# Reading an Antibody's Grip on a Mercury Transporter

The surface this binder covers has two characters. One side is helical, with an acidic patch, a histidine and two cysteines; the other is a strand rich in lysine, with a phenylalanine on a nearby loop. It belongs to a mercury transporter, or one domain of it, from an Oscillospiraceae bacterium. The binder is an antibody Fv, with a heavy chain (HC) and a light chain (LC). Every structure and binding effect here is computed, not measured; plausible as they are, they remain predictions.

Residues are numbered sequentially along each chain, not by an antibody scheme.

Target sequence: MKKEIKIDGMHCEHCAASVEKALSSLEGVKKVKVKLQKGIAKLDGEVSDEAIRSAVAEAGFTVTGIE

Starting design: VH: EVKLVESGGDLVKPGGSLKLSCAASGFTFSSYFMSWVRQTPDKRLEWVATINKDDDDKYYPDSVKGRFTISRDNAKNTLYLQMSSLKSEDTAMYYCARLDVRDYTAMDYWGQGTTVTVSS VL: DIELTQSPSSLTVTAGEKVTMSCKSSQSLEHSGNGKKYLTWYQQKPGQPPKLLIYWGSTRYSGVPDRFTGSGSGRDFTLTISSVQAEDLAVYYCQNDMSLPKTFGAGTKLELK

Structure prediction before any mutation:
Amino acid sequence: MKKEIKIDGMHCEHCAASVEKALSSLEGVKKVKVKLQKGIAKLDGEVSDEAIRSAVAEAGFTVTGIE
Amino acid sequence: EVKLVESGGDLVKPGGSLKLSCAASGFTFSSYFMSWVRQTPDKRLEWVATINKDDDDKYYPDSVKGRFTISRDNAKNTLYLQMSSLKSEDTAMYYCARLDVRDYTAMDYWGQGTTVTVSS
Amino acid sequence: DIELTQSPSSLTVTAGEKVTMSCKSSQSLEHSGNGKKYLTWYQQKPGQPPKLLIYWGSTRYSGVPDRFTGSGSGRDFTLTISSVQAEDLAVYYCQNDMSLPKTFGAGTKLELK
């Protein structure tokens, strides 16, 4: 299952790496790629939207959309 | 032992092109974000480019955007900087650097650099 | 872009003296979401590449002697060397790592009498 996650507050590569690490640590995630310039993360795996929002929020950023 | 060895610096004319390489060893190259930073003759440090682990997300300051391309070949443990439309202000020592894996905040290892001179 | 102003531009001191140098940022380097301070210090000795000294404002990189202390918050940061040694002759740079583009201060050159 593939999702595109819109994330606010990513201003530098440390932000992208933090989000990638947080999402990759979720159970059921197979692959995560963060595109800093677009403000998105692409996720492949079986993960609830609630778990995604929580992981990103704990890393210090805000999910503004999940598709 | 972590090693980063830059090569490819040369004297070039304005408008010219040059490709720099950085050979990495002593660590798992594909696990790290990498950067190029240059030091101009007046000793100022300028960030030039950063690339993620997978060659698919790349960041540049406005001064080089559209002229420079960072890339990597993880199978060869090599980072590249393709430079084009070179200007005299691009004259500098070019360093490659590895970003710390914990937060990708700090450049924790730097190479010795390779010198690019842009002059008529 | 975040501008960093380092002062003084140079210092000449005697070995054993305490040295303090300043890095002031045009914008806060504290991330509101995680509270980290994205200010980094590098040391560059003559003829060498820069070396990581302090990250997150105050965390010493592995192998950095205890005499080096990073402090400060918000827009105002300080590097202190409690007792300067001969091997500390270098230029010290601060770096913004809060937002792109990554920007550096102009450096503080430390010289010994």

In the starting model, HC CDR-H2 sets acids against target Lys33 and Lys35, while other HC residues gather around target Glu13. The LC reaches target His14 and Phe61. Each variant below is compared with the working design, the best one so far.

## Around target Glu13

Give me a call on HC Ser35Lys: keep, cut, or indifferent? Ser35 sits in CDR-H1 and makes only slight contact with target Glu13.

Indifferent; predicted binding is flat, and the working design stays as it is. Lys35 does form a salt bridge with target Glu13, but HC Tyr59 loses its contact there and LC Tyr38 loses its hydrogen bond to target His14. The gain is probably offset by those losses.

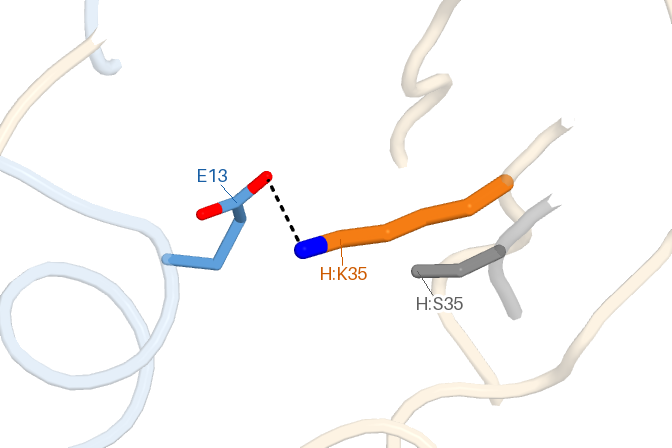
Close-up of HC Ser35Lys near target Glu13, with the old side chain in gray, the new one in orange and the target in blue. Each close-up shows one of several predicted models, with close polar atoms joined by dashes; the text goes by what most predictions agree on, which may be fewer bonds.

Next, rate HC Leu99Met, LC Tyr38Gly and LC Ser99Leu together as a modification to the binder's binding. Leu99, in CDR-H3, rests against target Glu13. Tyr38, in CDR-L1, stacks against target His14 and hydrogen-bonds to it. Ser99, in CDR-L3, grazes target His11 and Cys12.

Harmful, most likely, by the prediction; none of the three is kept. The modelled pose is too uncertain to read new contacts from. Glycine has no side chain to replace the tyrosine's contact with His14, which may contribute, but the edits are not separated.

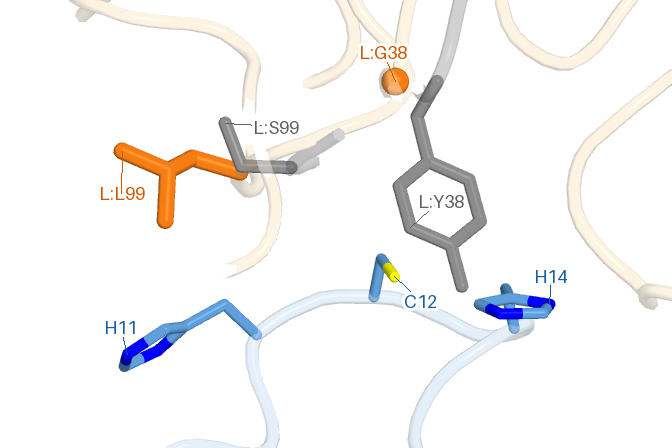
Close-up of LC Ser99Leu and LC Tyr38Gly, with target His11, Cys12 and His14.

Would HC Leu99Gln, HC Tyr104Lys and LC Ser99Tyr make the binder better? Leu99 and Ser99 are as before, and Tyr104, also in CDR-H3, lies on target Ala17.

Probably not; predicted binding looks unchanged, and the working design stands. Gln99 hydrogen-bonds to target Glu13 and LC Tyr99 reaches target His11, but Lys104 finds no lasting partner. HC Thr50 lets go of Glu13, and HC Lys53 loses its salt bridge with target Glu20. New polar contacts seem to be traded for old ones.

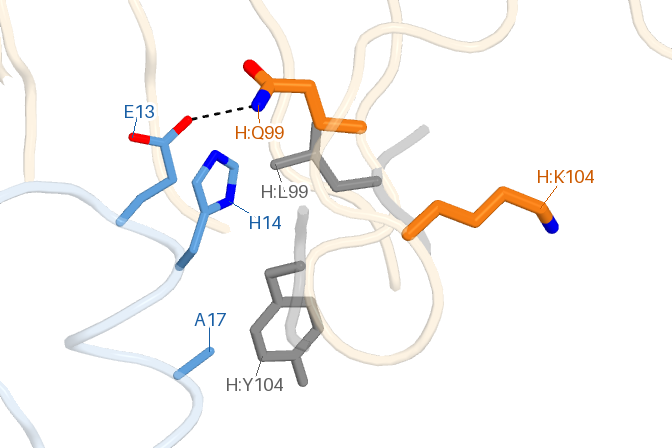
Close-up of HC Leu99Gln and HC Tyr104Lys, with target Glu13, His14 and Ala17.

## The lysine strand and the phenylalanine loop

Give me a call on HC Asp57Arg with LC His31Phe and LC Lys102Tyr: keep, cut, or indifferent? In CDR-H2, Asp57 contacts target Lys35 and its side chain hydrogen-bonds to the backbone of target Leu36. In CDR-L1, His31 sits on target Phe61. In CDR-L3, Lys102 forms a salt bridge with target Glu13.

Cut; predicted binding worsens, and all three edits are dropped. The new contacts can't be read with confidence. Two charge changes run against the target, arginine facing Lys35 and the loss of the lysine opposite Glu13, so either could be to blame.

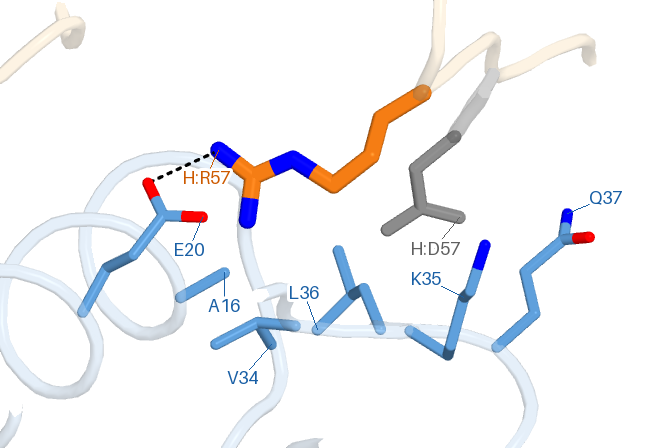
Close-up of HC Asp57Arg, with target Ala16, Glu20, Val34, Lys35, Leu36 and Gln37.

Now rate LC His31Phe on its own, starting from the same contact with target Phe61.

Beneficial, most likely: the model predicts better binding, and Phe31 is carried forward. It touches both Phe61 and target His14, and HC Asp57 adds a hydrogen bond to the backbone of target Gln37. Some HC contacts with Glu13 and Glu20 disappear. An aromatic, apolar side chain plausibly suits this aromatic neighborhood.

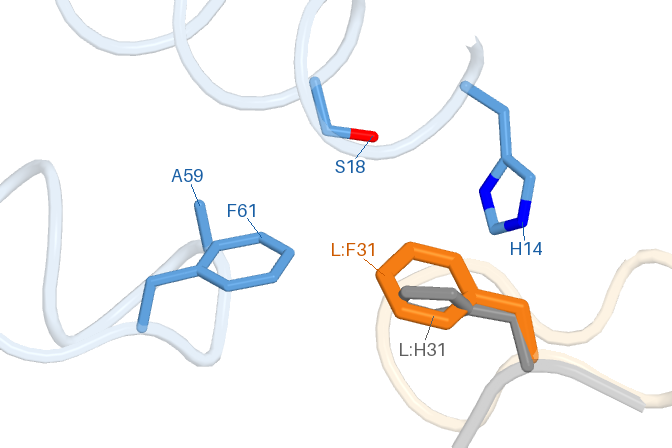
Close-up of LC His31Phe, with the old binder laid onto the new pose and target His14, Ser18, Ala59 and Phe61 drawn.

Would HC Asp57Glu, LC Asn34Asp and LC Met98Leu make the binder better? Asp57 now touches target Lys35 and Leu36 and hydrogen-bonds to the backbone of Leu36 and Gln37. LC Asn34, in CDR-L1, brushes target Ser18. LC Met98, in CDR-L3, rests on target His14 and bonds to it through its own backbone.

Probably not; predicted binding looks worse, and the working design is unchanged. Glu57 keeps Lys35 and the Leu36 backbone but not Gln37, Asp34 holds nothing steadily, and Leu98 has only faint contact with Cys12 and His14. HC Asp54 and Asp103 also lose contacts, with Lys33 and His14 respectively. The weakened hold on His14 may matter, though no single edit can be blamed.

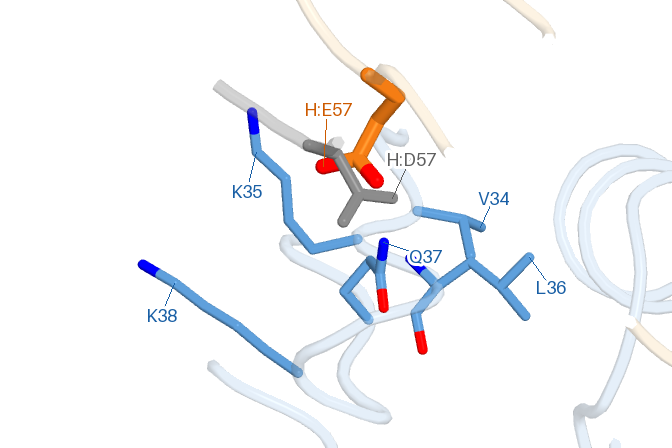
Close-up of HC Asp57Glu, with target Val34, Lys35, Leu36, Gln37 and Lys38.

Give me a call on HC Asp57Ser, HC Tyr59Arg and HC Asp103Asn: keep, cut, or indifferent? Asp57 is as just described. Tyr59, also in CDR-H2, lies against target Glu13 and Leu36, and Asp103, in CDR-H3, touches target His14 and pairs with it backbone to backbone.

Cut; predicted binding worsens sharply, and none of these edits stays. The pose is too uncertain to show what replaces the old contacts. Serine lacks the negative charge that suits Lys35, one likely part of the loss.

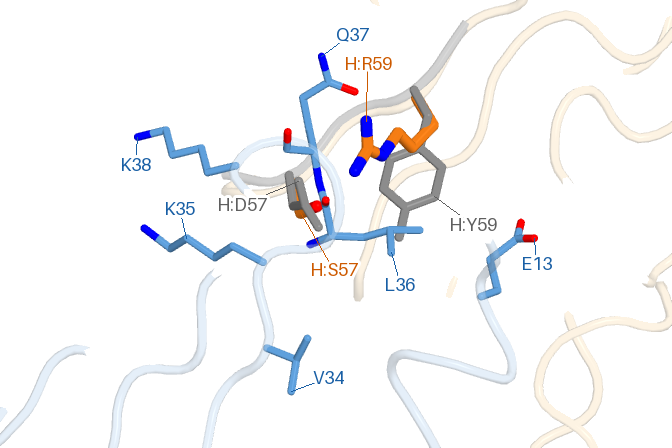
Close-up of HC Asp57Ser and HC Tyr59Arg, laid onto the earlier design's pose, with target Glu13, Val34, Lys35, Leu36, Gln37 and Lys38.

Rate HC Asn52Asp, HC Lys53Glu and HC Asp57Glu, all in CDR-H2, as one modification. Asn52 has no steady contact, Lys53 only skims target Glu20, and Asp57 holds the strand as before.

Beneficial, most likely; binding is predicted to improve, and all three edits join the working design. The pose shifts. Asp52 forms a salt bridge with target Lys35, Glu53 lies on Lys33, and Glu57 hydrogen-bonds to the backbone of Leu36, Gln37 and Lys38. More negative charge facing a lysine-rich strand is the likely reason, although the edits' shares are unknown.

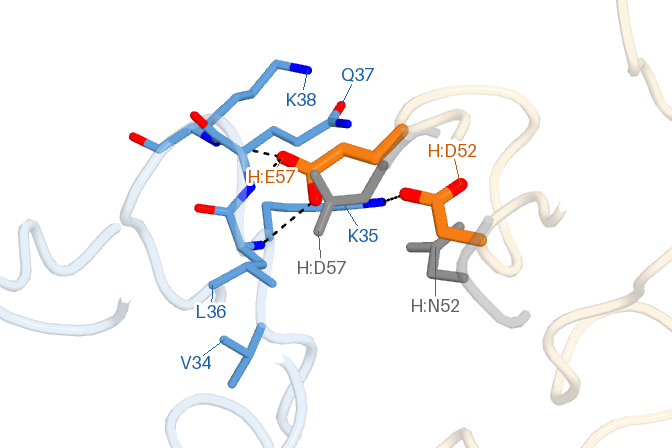
Close-up of HC Asp57Glu and HC Asn52Asp, with target Val34, Lys35, Leu36, Gln37 and Lys38.

## Beside target Gln37 and His14

Would HC Glu53Asp, HC Tyr59Asn and LC Tyr38Pro make the binder better? Glu53 rests on target Lys33, Tyr59 on target Gln37, and LC Tyr38 on target His14.

Probably not; it looks far worse in the prediction, and the edits are discarded. No new contacts can be read reliably. Two aromatic side chains are lost at once, which may explain much of the drop.

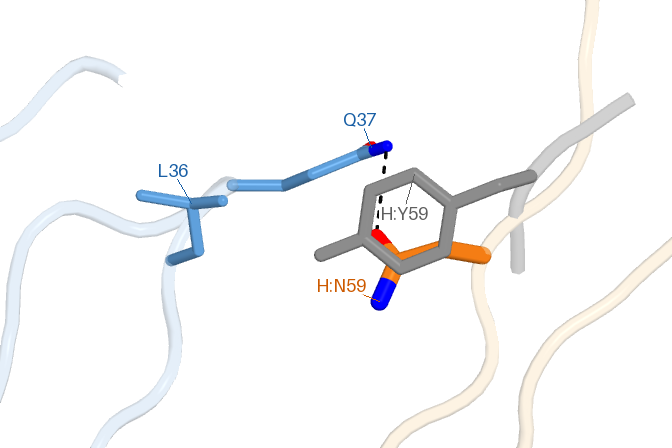
Close-up of HC Tyr59Asn, with target Leu36 and Gln37.

Give me a call on HC Tyr59Ser, HC Asp103Leu and LC Met98Ser: keep, cut, or indifferent? Tyr59 still covers Gln37, Asp103 no longer has a steady partner, and Met98 bonds to target His14 through its backbone.

Cut; predicted binding worsens sharply, and the working design holds. Ser59 hardly reaches Gln37, Leu103 touches nothing steadily, and Ser98 keeps the backbone bond. HC Glu53 and Asp54 both come away from target Lys33. The smaller Ser59 probably covers less surface, but the edits can't be told apart.

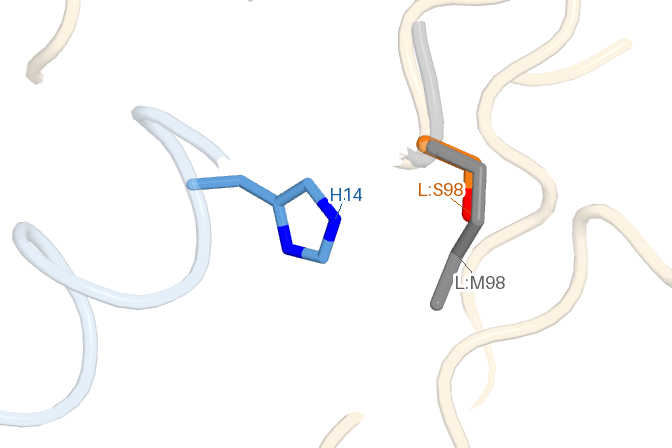
Close-up of LC Met98Ser, with the old binder laid onto the new pose and target His14 drawn.

Rate LC Tyr38Arg, a single edit, as a modification. Tyr38 lies against target His14.

Harmful, most likely, and by a wide margin in the prediction; Tyr38 stays. Arginine's own contacts can't be placed with confidence. Since nothing else changes, the loss belongs to this edit, and a charged, non-aromatic chain seems a poor stand-in for tyrosine beside histidine.

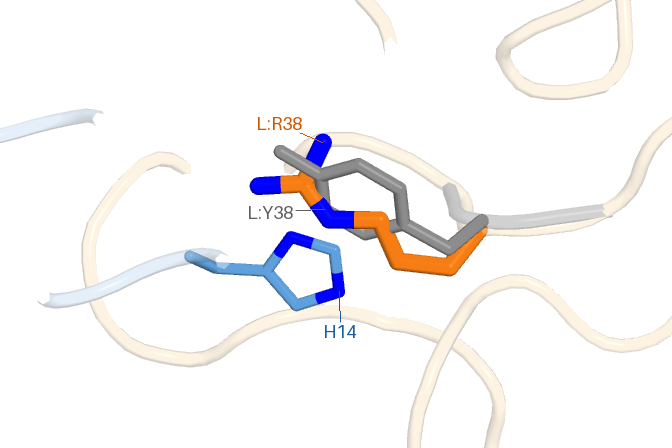
Close-up of LC Tyr38Arg, laid onto the earlier design's pose, with target His14.

## Acids on one side, an aromatic on the other

Would HC Asp54Arg, HC Asp103Thr and LC Phe31Leu make the binder better? Asp54, in CDR-H2, forms salt bridges with target Lys33 and Lys35. Asp103 has no steady contact, and LC Phe31 now nestles against target Cys12, His14 and Cys15.

Probably not; predicted binding looks far worse, and nothing is carried forward. The new contacts are unclear. Arginine puts positive charge where two target lysines wait, a likely contributor, while leucine gives up the aromatic ring.

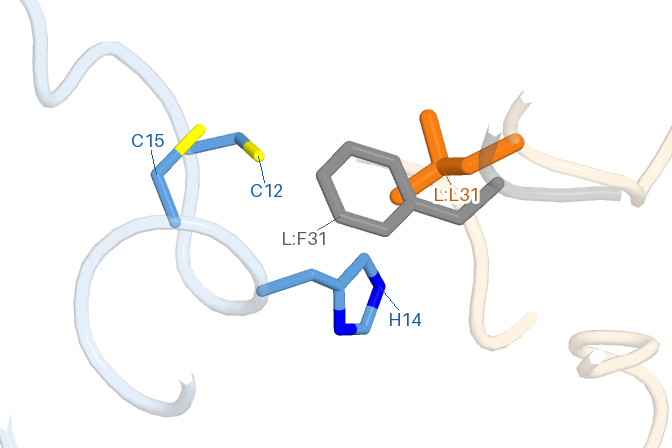
Close-up of LC Phe31Leu, laid onto the earlier design's pose, with target Cys12, His14 and Cys15.

Give me a call on HC Asp56Ser, HC Tyr104Asp and LC Phe31Tyr: keep, cut, or indifferent? Asp56, in CDR-H2, forms salt bridges with target Lys35 and Lys38. Tyr104 contacts target Glu20 and hydrogen-bonds to it. Phe31 is as above.

Cut; a large loss is predicted, and the working design stays. The pose shifts: Ser56 only grazes Lys33 and Lys35, Asp104 hydrogen-bonds to His14, and Tyr31 moves to Phe61. Losing the acid opposite the lysines is a plausible cause, but not an isolated one.

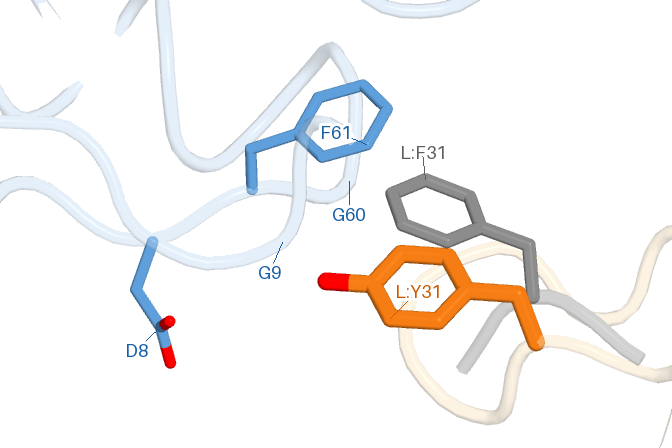
Close-up of LC Phe31Tyr, with the old binder laid onto the new pose and target Asp8, Gly9, Gly60 and Phe61 drawn.

Rate HC Glu57Arg, HC Tyr104Asp and LC Leu100Lys as a modification. Glu57 contacts Lys35, Leu36 and Gln37 and holds the strand's backbone, Tyr104 holds Glu20, and LC Leu100, in CDR-L3, just meets target Glu13.

Harmful, most likely, with predicted binding far worse; all three are dropped. LC Lys100 gains a salt bridge with Glu13, and HC Glu53 and Asp54 switch to target Lys31. Yet Arg57 holds only the Val34 backbone and Lys35, and Asp104 has slight contact with His14. Arginine beside Lys35 sets like charges together, probably part of the cost.

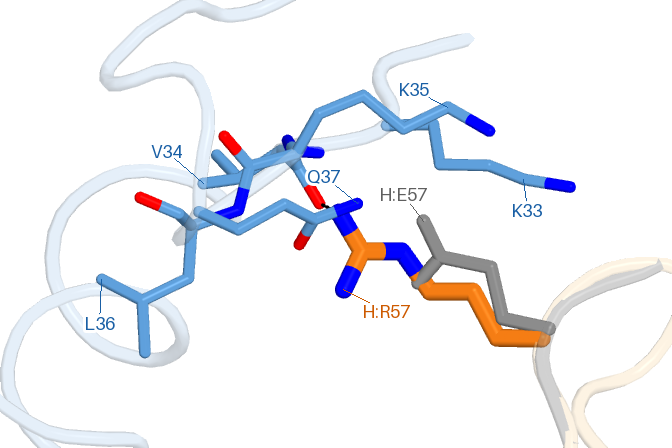
Close-up of HC Glu57Arg, with the old binder laid onto the new pose and target Lys33, Val34, Lys35, Leu36 and Gln37 drawn.

Would HC Glu53Ile, HC Asp56Glu and HC Tyr104Val make the binder better? Glu53 lies on Lys33, Asp56 bridges to Lys35 and Lys38, and Tyr104 holds Glu20.

Probably not; predicted binding looks worse, and the working design is kept. Ile53 and Val104 find no steady contact, and Glu56 keeps only Lys35. The pose shifts, and HC Phe33 and Thr50 regain Glu13. Isoleucine cannot offer Lys33 a charge, a likely but unproven factor.

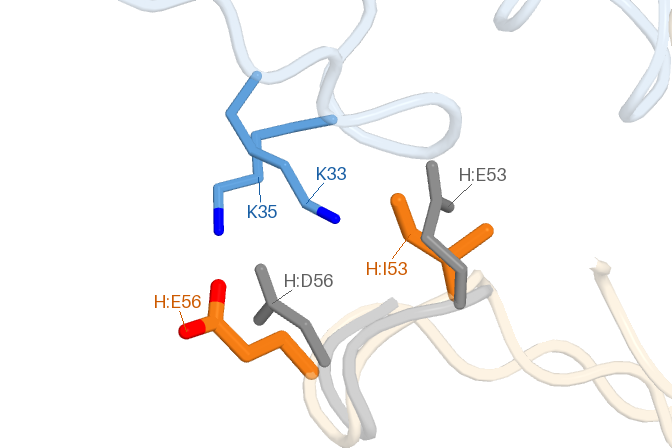
Close-up of HC Asp56Glu and HC Glu53Ile, with the old binder laid onto the new pose and target Lys33 and Lys35 drawn.

## The light chain's outer loops

Give me a call on LC Gly33Leu, LC Lys37Asn and LC Asp97Thr: keep, cut, or indifferent? Gly33 and Lys37, in CDR-L1, have no steady contacts. Asp97, in CDR-L3, bonds to target His14 through its backbone.

Keep; predicted binding improves, and all three edits are carried forward. Leu33 now covers target Phe61, Thr97 retains the backbone bond, Asn37 still touches nothing, and LC Met98 settles on His14. An apolar leucine against phenylalanine is the clearest candidate reason, though the edits arrive together.

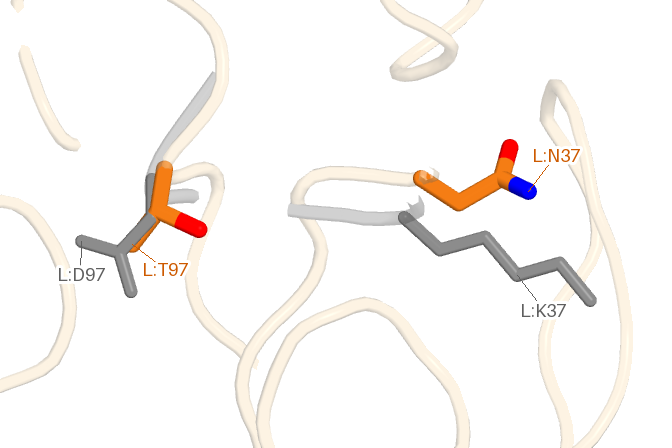
Close-up of LC Asp97Thr and LC Lys37Asn, where no target residue is close enough to be drawn.

Rate HC Tyr59Arg, LC Thr97Lys and LC Leu100Val as a modification. Tyr59 rests on Gln37, Thr97 bonds to His14 through its backbone, and Leu100 just meets Glu13.

Harmful, most likely; predicted binding is far worse, and the edits are left out. Arg59 only skims Leu36 and Gln37, Lys97 keeps its backbone bond, Val100 loses steady contact, and HC Thr105 leaves His14. Losing the aromatic contact at position 59 may weigh most, but the contacts don't settle it.

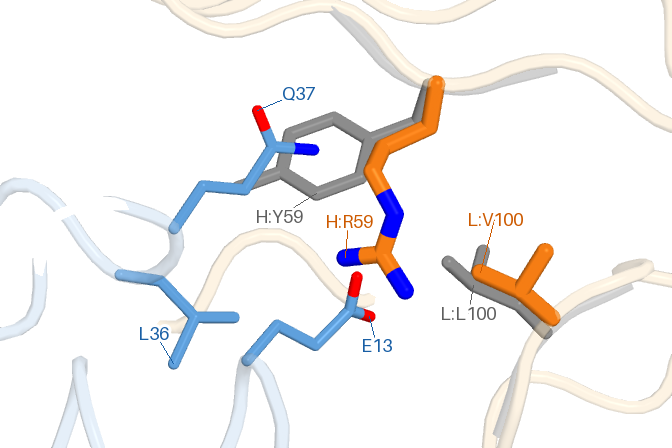
Close-up of HC Tyr59Arg and LC Leu100Val, with target Glu13, Leu36 and Gln37.

The working design is therefore the one that gained LC Leu33, Asn37 and Thr97, and it is the best overall. Its binding is predicted to be far better than the starting design's, with moderate confidence in the modelled interface.

Final design: VH: EVKLVESGGDLVKPGGSLKLSCAASGFTFSSYFMSWVRQTPDKRLEWVATIDEDDDEKYYPDSVKGRFTISRDNAKNTLYLQMSSLKSEDTAMYYCARLDVRDYTAMDYWGQGTTVTVSS VL: DIELTQSPSSLTVTAGEKVTMSCKSSQSLEFSLNGKNYLTWYQQKPGQPPKLLIYWGSTRYSGVPDRFTGSGSGRDFTLTISSVQAEDLAVYYCQNTMSLPKTFGAGTKLELK

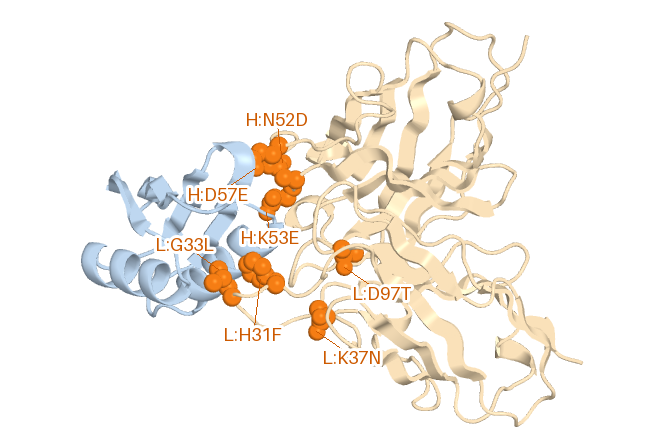
The whole final complex, with the target in pale blue, the binder in pale orange and the side chains that differ from the start as orange spheres.

## What this target wants from a binder

The predictions favor an acidic CDR-H2 against the target's lysine strand. HC Asp52, Glu53, Asp54, Asp56 and Glu57 face Lys33, Lys35 and Lys38, and Glu57 also holds the strand's backbone. Arginine at 54 or 57, serine at 56 or 57, and isoleucine at 53 appear only in losing variants, always with other edits. Glutamate at 57 is no guarantee: it loses in one combination and wins in another, alongside Asp52 and Glu53.

On the light chain, they favor aromatic side chains near His14. Tyr38 has the firmest support, because arginine alone does great predicted harm there. Phe31 improves on histidine by itself, while leucine and tyrosine at that position fail only in company. Leu33 offers an apolar partner for Phe61, though its share of the gain is not isolated.

HC Tyr59 is best left aromatic beside Gln37, since asparagine, serine and arginine all sit in far weaker variants, again never alone. HC Tyr104 is less certain: lysine there is part of a neutral variant of the starting design, but aspartate and valine accompany later losses. Around Glu13, LC Lys102 supplies a matching positive charge, yet adding another lysine nearby brings no predicted gain at HC 35 and does not rescue the variant with LC Lys100. Above all, avoid placing positive charge against the lysine strand, and avoid trading away the aromatic contact with His14.